# Redesigning a minibinder against RuvC

The target is the crossover junction endodeoxyribonuclease RuvC from Teredinibacter turnerae.

Target sequence: MPLILGVDPGSRKMGYGIINATGSRLGYVASGVVRIPQPLLVADCLAERLKVIFDSLSEIIEQYQPQEFAIENVFMAKSAGSALKLGQARGAAIVAAVNKDLPVSEYEARKVKQAVVGTGAADKLQVQHMVCTLLKLSKAPAEDAADALAVAICHANSQQNLIRMAGARRYRRGRTV

Starting binder: QPLLALNEDPISINFPLSSEGRWLEVMRFPNGDEEQFRLKVKDRRVRILEEEVAYTEAEAEAVIRRLLAKY

Co-folded model of the target and the binder:
């Protein structure tokens, strides 16, 4: 059963979520939040903060052995400064995945919200609620973990959609359209 | 009260240590009916000074208390 690791990057914390996806069925495997320890929350510790992200994600990948990796695109950041910090954290996460030979997929926040809630304008509570519904969770994960699970769900839906489109294209080619 | 959030999902938790620039990282990895805690003392250069594994919350809490006292 394919395991999908979704990541919600951040400069002070990183959400991760792992699901299994078999056809249209989704199952919860794990989720959590990697937090930057307080001693590294100073200006001169960028490299060390990125190392924590890389090391933690590498350990998560080793533990759960996902086959696919999905991460949210930073393009929708609120400011240039925030975009830069998110980009640095994203880079560390992506390198951890690539170093473990995982194919990397990127999704915009709007697409993640559309896939999980049905609207690209969904708020955080709507996303968290739908993650719980889709994965049949009795308690809500931490916000950043729920966002990471939403990225994984978005990836699973995108793969299912590609399978349907390939089937439709095969049918049309069989008729010579 | 318990040092771990017993009713929370698996979370990476960092405990400050008396030694400046060091912390105890606790990661919980559930595995069906089992669970594993990976406990690592790290320094400001993100080097592992000590690491242990525990298989119950009670064991993990005992390791945490010992490491908090040691560092």

Every structure and outcome here is computed, and none is measured.

## Asp9 to Leu

The binder's loop residue Asp9 only grazes the target's Tyr28, Ser31 and Pro141. Swapped into the starting design, leucine is predicted to impair binding. No reliable pose emerges, and such faint contacts do not explain why.

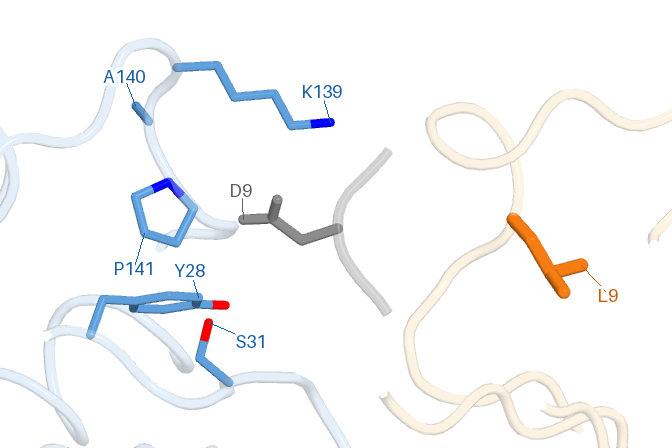
Asp9 to Leu, overlaid on the earlier pose near target Ser31 and Pro141, with the old side chain gray, the new orange and target residues blue. The close-ups each come from a single predicted structure, whose polar contacts are dashed; only those that persist from model to model count as bonds in the text.

## Met27 to Thr and Lys40 to Gln

Met27, on the binder's second strand, rests against target Ile60, while Lys40, on the third, forms a salt bridge with target Glu59. With both changes, the predicted association deteriorates sharply. The model cannot place the binder confidently. Threonine shortens a hydrophobic side chain and glutamine removes a charge, so either could be responsible.

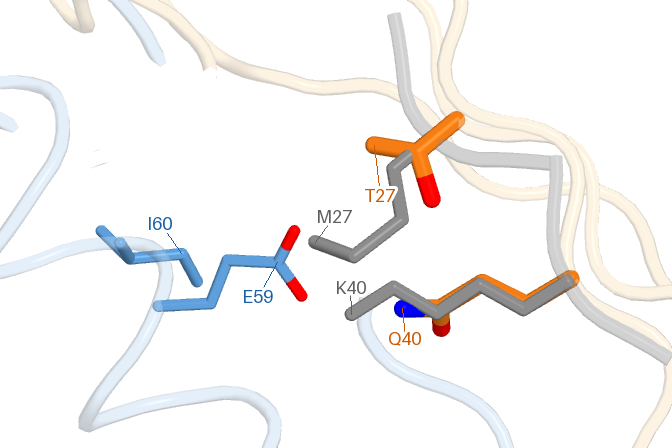
Met27 to Thr and Lys40 to Gln, overlaid on the earlier pose by target Glu59 and Ile60.

## Met27 to Ile

Here Met27, the partner of target Ile60, changes alone. The binder is expected to bind less avidly, and its pose is uncertain. Isoleucine and threonine both branch close to the backbone, so methionine's flexible reach may matter beyond its hydrophobicity.

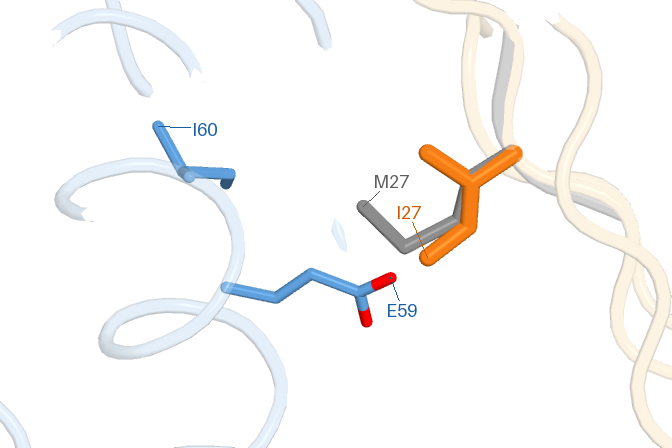
Met27 to Ile near target Glu59 and Ile60.

## Arg38 to Ile and Val46 to Ile

Arg38, on the third strand, makes a salt bridge with target Glu59 and a hydrogen bond with Gln63. The binder's loop residue Val46 nestles against the target helix at Glu48, Lys51 and Val52. Together, the changes leave predicted binding about the same, and neither is kept.

Ile38 leans on Glu59, Ile46 retains Glu48 and Lys51, and binder Pro10 meets target Ser31. Arg38's polar contacts appear replaceable, at least in this combination.

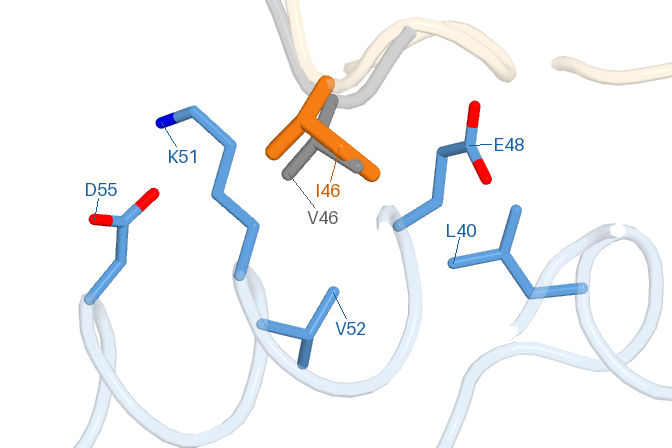
Val46 to Ile near target Glu48, Lys51 and Val52.

## Phe29 to Met and Lys40 to Arg

Phe29, on the second strand, lies against the target's Glu59, Ile60, Gln63 and Tyr64, and Lys40 pairs with Glu59. With these changes, the modelled association deteriorates greatly, leaving no dependable pose. Losing the broad aromatic ring is a plausible cause, but arginine could contribute despite keeping the charge.

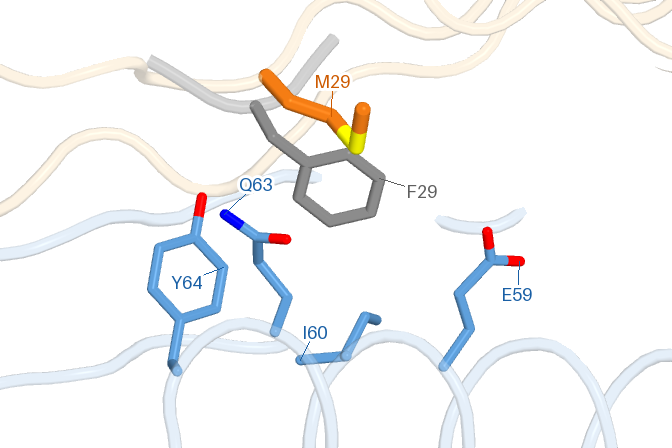
Phe29 to Met, overlaid on the earlier pose by target Ile60, Gln63 and Tyr64.

## Glu8 to Ile and Lys40 to Arg

The binder's loop residue Glu8 has no consistent target contact, whereas Lys40 bridges to target Glu59. This design is expected to bind far less avidly, again without a convincing pose. Arg40 is common to this design and the previous one, which casts suspicion on it without isolating it.

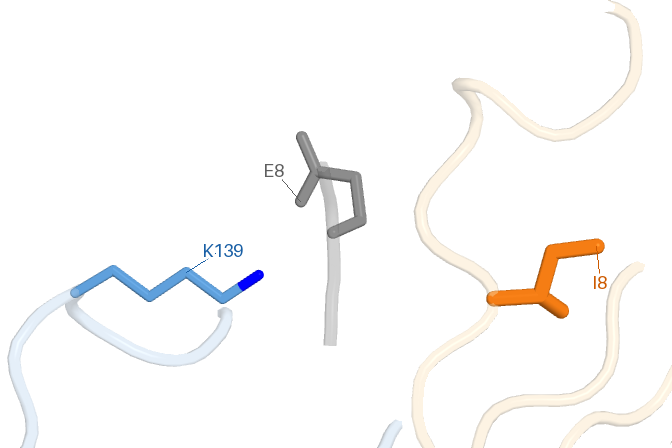
Glu8 to Ile, overlaid on the earlier pose near target Lys139.

## Asn31 to Arg

Asn31, on the binder's second strand, makes no lasting contact with the target. Swapping in arginine is predicted to boost binding, and this becomes the working design.

Arg31 lies against target Tyr64, while binder Gln36 replaces Arg38 as the hydrogen-bond partner of target Gln63. The longer side chain probably helps by reaching this end of the target helix.

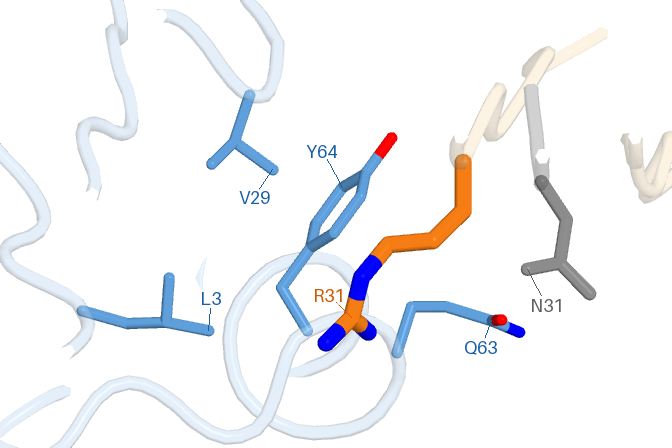
Asn31 to Arg near target Gln63 and Tyr64.

## Asn7 to Asp and Ile11 to Asn

Both are binder loop residues. Asn7 has a backbone hydrogen bond to target Lys139, and Ile11 touches target Ser31 and Gly32. With the pair, the predicted association improves greatly, and both changes are carried forward.

Asp7 keeps the backbone bond. Asn11 stays against Gly32 and hydrogen-bonds to target Tyr16, and binder Ser12 gains a backbone hydrogen bond to target Arg35. A polar residue may suit this stretch of target strand, and an acid may suit Lys139, but their contributions cannot be separated.

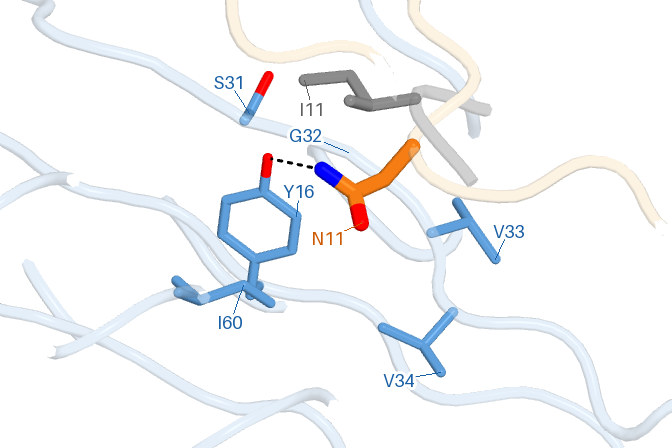
Ile11 to Asn near target Tyr16, Ser31 and Gly32.

## Phe29 to Glu and Lys40 to Gly

Phe29 covers the target helix around Ile60 and Tyr64, and Lys40 offsets target Glu59. With these changes, the binder is expected to bind much less avidly. No trustworthy pose remains. Adding an acid near Glu59 while removing a positive charge probably causes repulsion, on top of the lost aromatic packing.

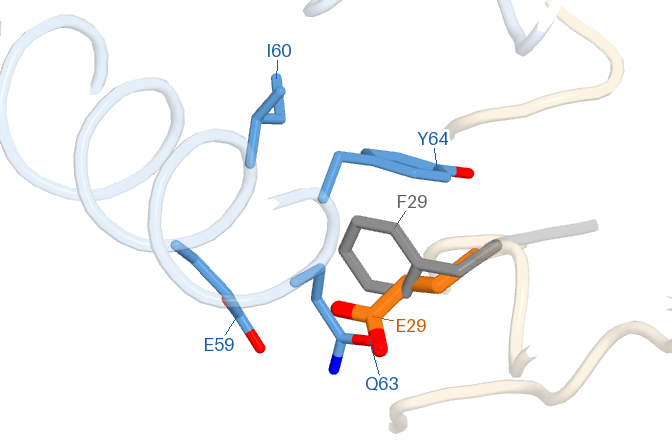
Phe29 to Glu, overlaid on the earlier pose by target Glu59, Ile60 and Tyr64.

## Asn14 to Leu and Val46 to Tyr

Asn14, on the first strand, hydrogen-bonds to the backbone of target Arg35 and touches Pro37. Val46 fits against target Glu48, Lys51 and Val52, with a backbone hydrogen bond to Lys51. Swapped into the working design, the changes severely impair predicted binding, and the pose becomes uncertain. Leucine's side chain cannot hydrogen-bond and tyrosine may be too bulky, so either could be the cause.

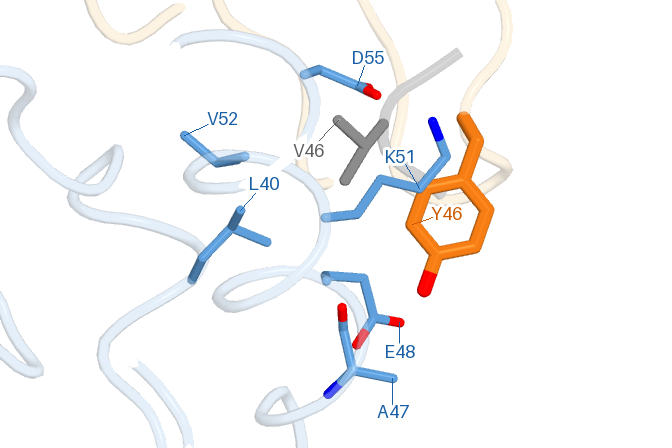
Val46 to Tyr near target Glu48, Lys51 and Val52.

## Pro30 to Ile and Arg31 to Phe

On the second strand, Pro30 has a backbone hydrogen bond to target Tyr64, and Arg31 now only brushes target Gln63. With both changes, the modelled association seems to hold, and the working design stays as it is.

Ile30 preserves the backbone bond, and Phe31 lies against Gln63 and Tyr64. That packing may offset the loss of the hydrogen bonds from binder Ser12 and Gln36.

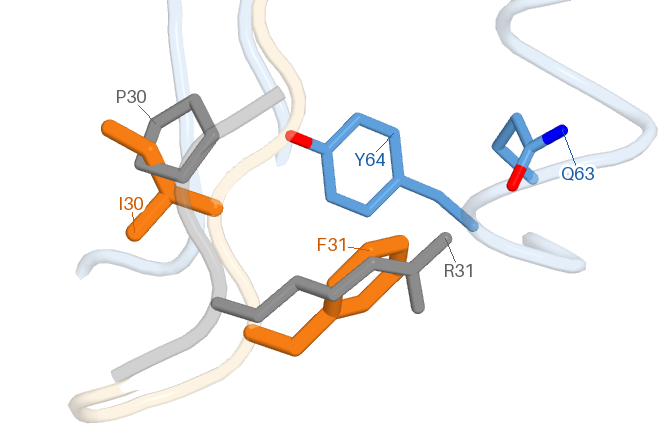
Pro30 to Ile and Arg31 to Phe near target Gln63 and Tyr64.

## Asp9 to Glu

Asp9 now skims the target's Ser31, Gly32 and Pro141. With glutamate, the binder is expected to bind much as before, and the change is not kept. Glu9 reaches target Arg35 for a salt bridge, but binder Ser12 loses its backbone bond to that residue, so the two effects may cancel.

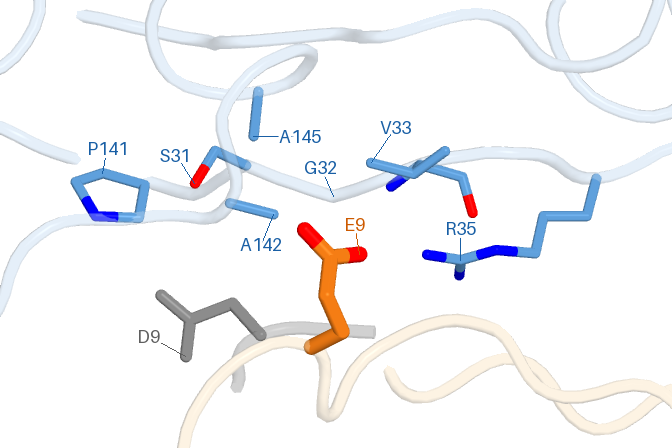
Asp9 to Glu near target Ser31, Arg35 and Pro141.

## Val46 to Ser

Val46 sits against the target's Glu48, Lys51 and Val52. Swapped into the working design, serine is predicted to impair binding greatly.

Ser46 still touches Lys51 and keeps the backbone bond, but lets go of Glu48 and Val52. Binder Ser12's bond also disappears, though that loss was tolerated before. A compact hydrophobic side chain seems to be needed, consistent with the tolerance for isoleucine.

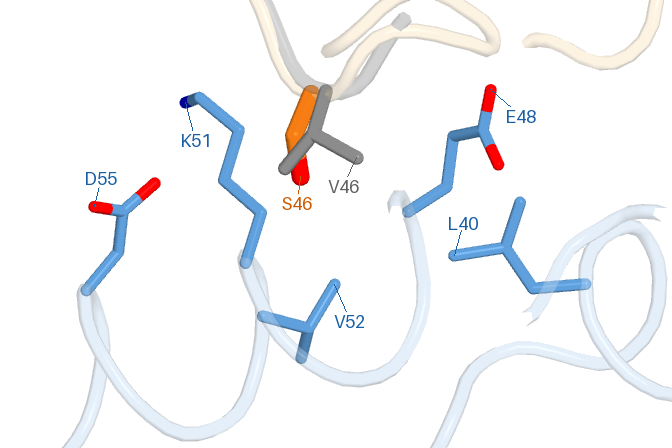
Val46 to Ser near target Glu48, Lys51 and Val52.

## Asp9 to Glu and Trp23 to Tyr

Asp9 makes only glancing contacts, while Trp23, on the second strand, spans the target's Pro37, Pro39 and Leu40. With these changes, the computed association deteriorates sharply.

Tyr23 reaches only Pro37. Glu9 touches target Pro141, and binder Arg44 gains a salt bridge with target Asp44. Since Glu9 alone made little difference, the likely cause is tyrosine's smaller ring covering less of the hydrophobic patch.

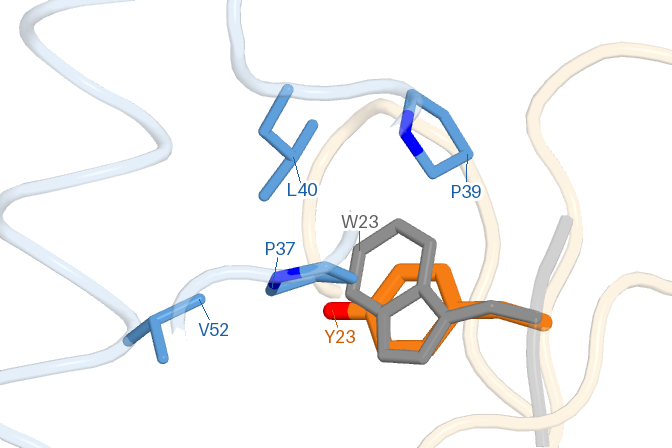
Trp23 to Tyr near target Pro37, Pro39 and Leu40.

## Arg31 to Glu

Binder Arg31 is in light contact with target Gln63. With glutamate, the binder is expected to bind less avidly.

Glu31 hydrogen-bonds to Gln63, and binder Asp7, Ser12 and Arg38 gain polar contacts. However, Pro30 loses its bond to target Tyr64, and Gln36 its bond to Gln63. Position 31 may favor larger side chains that can lie against Tyr64, though the mixed contacts leave this unsettled.

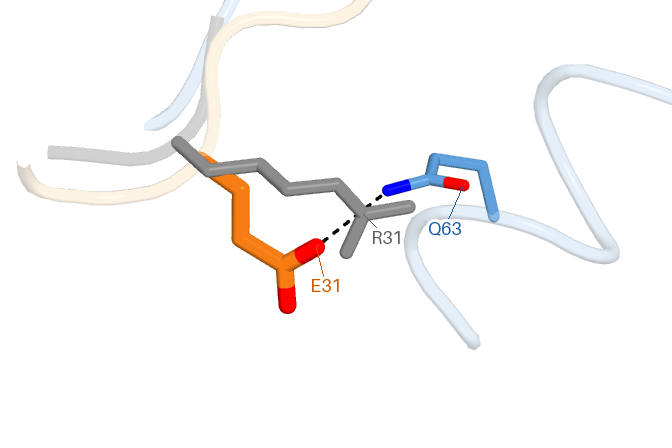
Arg31 to Glu near target Gln63.

## Ala5 to Pro and Ser12 to Met

The binder's loop residue Ala5 has no stable target contact, and Ser12, on the first strand, has its backbone bond to target Arg35. Swapped in together, the changes boost predicted binding, and both join the working design.

Met12 settles against target Val33 and Val34, while Pro5 remains out of contact. Added hydrophobic packing is a plausible reason, but proline could also help by stiffening the loop.

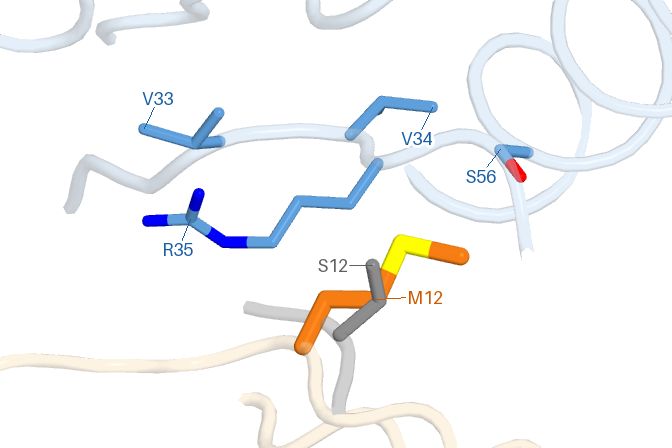
Ser12 to Met near target Val33 and Val34.

## Arg44 to Met

The binder's loop residue Arg44 rests against target Cys45. With methionine, the predicted association seems to hold, and the change is not kept. Met44 contacts target Pro39 and Leu40 instead, and binder Pro10 gains a backbone hydrogen bond with target Val33. One contact patch appears simply to replace another.

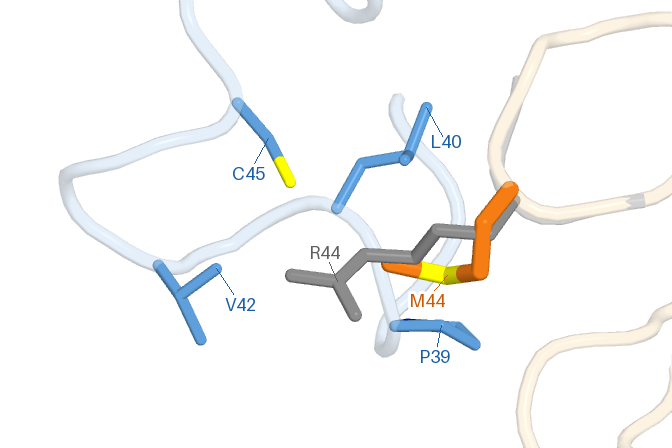
Arg44 to Met near target Pro39, Leu40 and Cys45.

## The final design

The best design carries Ala5 to Pro, Asn7 to Asp, Ile11 to Asn, Ser12 to Met and Asn31 to Arg. It is predicted to bind far better than the start, with a confidently modelled interface.

Final binder: QPLLPLDEDPNMINFPLSSEGRWLEVMRFPRGDEEQFRLKVKDRRVRILEEEVAYTEAEAEAVIRRLLAKY

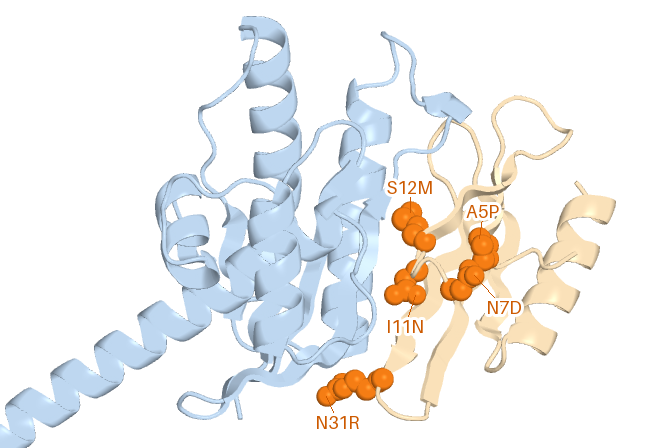
The final complex, with the target pale blue, the binder pale orange and the changed side chains as orange spheres.

## What this target wants from a binder

The predictions favor well-fitted hydrophobic side chains: a large ring at binder position 23 over target Pro37, Pro39 and Leu40, flexible Met27 against Ile60, and compact Val46 against Glu48, Lys51 and Val52. They also favor keeping Phe29 along the target helix, Lys40 beside target Glu59 and Asn14 on the backbone of target Arg35, although these were never changed alone.

Along the target strand, the models favor polar Asn11, which ends up bonded to the backbone of target Ser31, and Met12 against Val33 and Val34, each introduced alongside another change. Binder position 31 appears to suit a large side chain near target Tyr64.

The predictions argue against a smaller ring at binder position 23, early branching at 27, serine at 46, leucine at 9 and glutamate at 31. They give no reason to value a new salt bridge or hydrogen bond that comes at the expense of existing packing.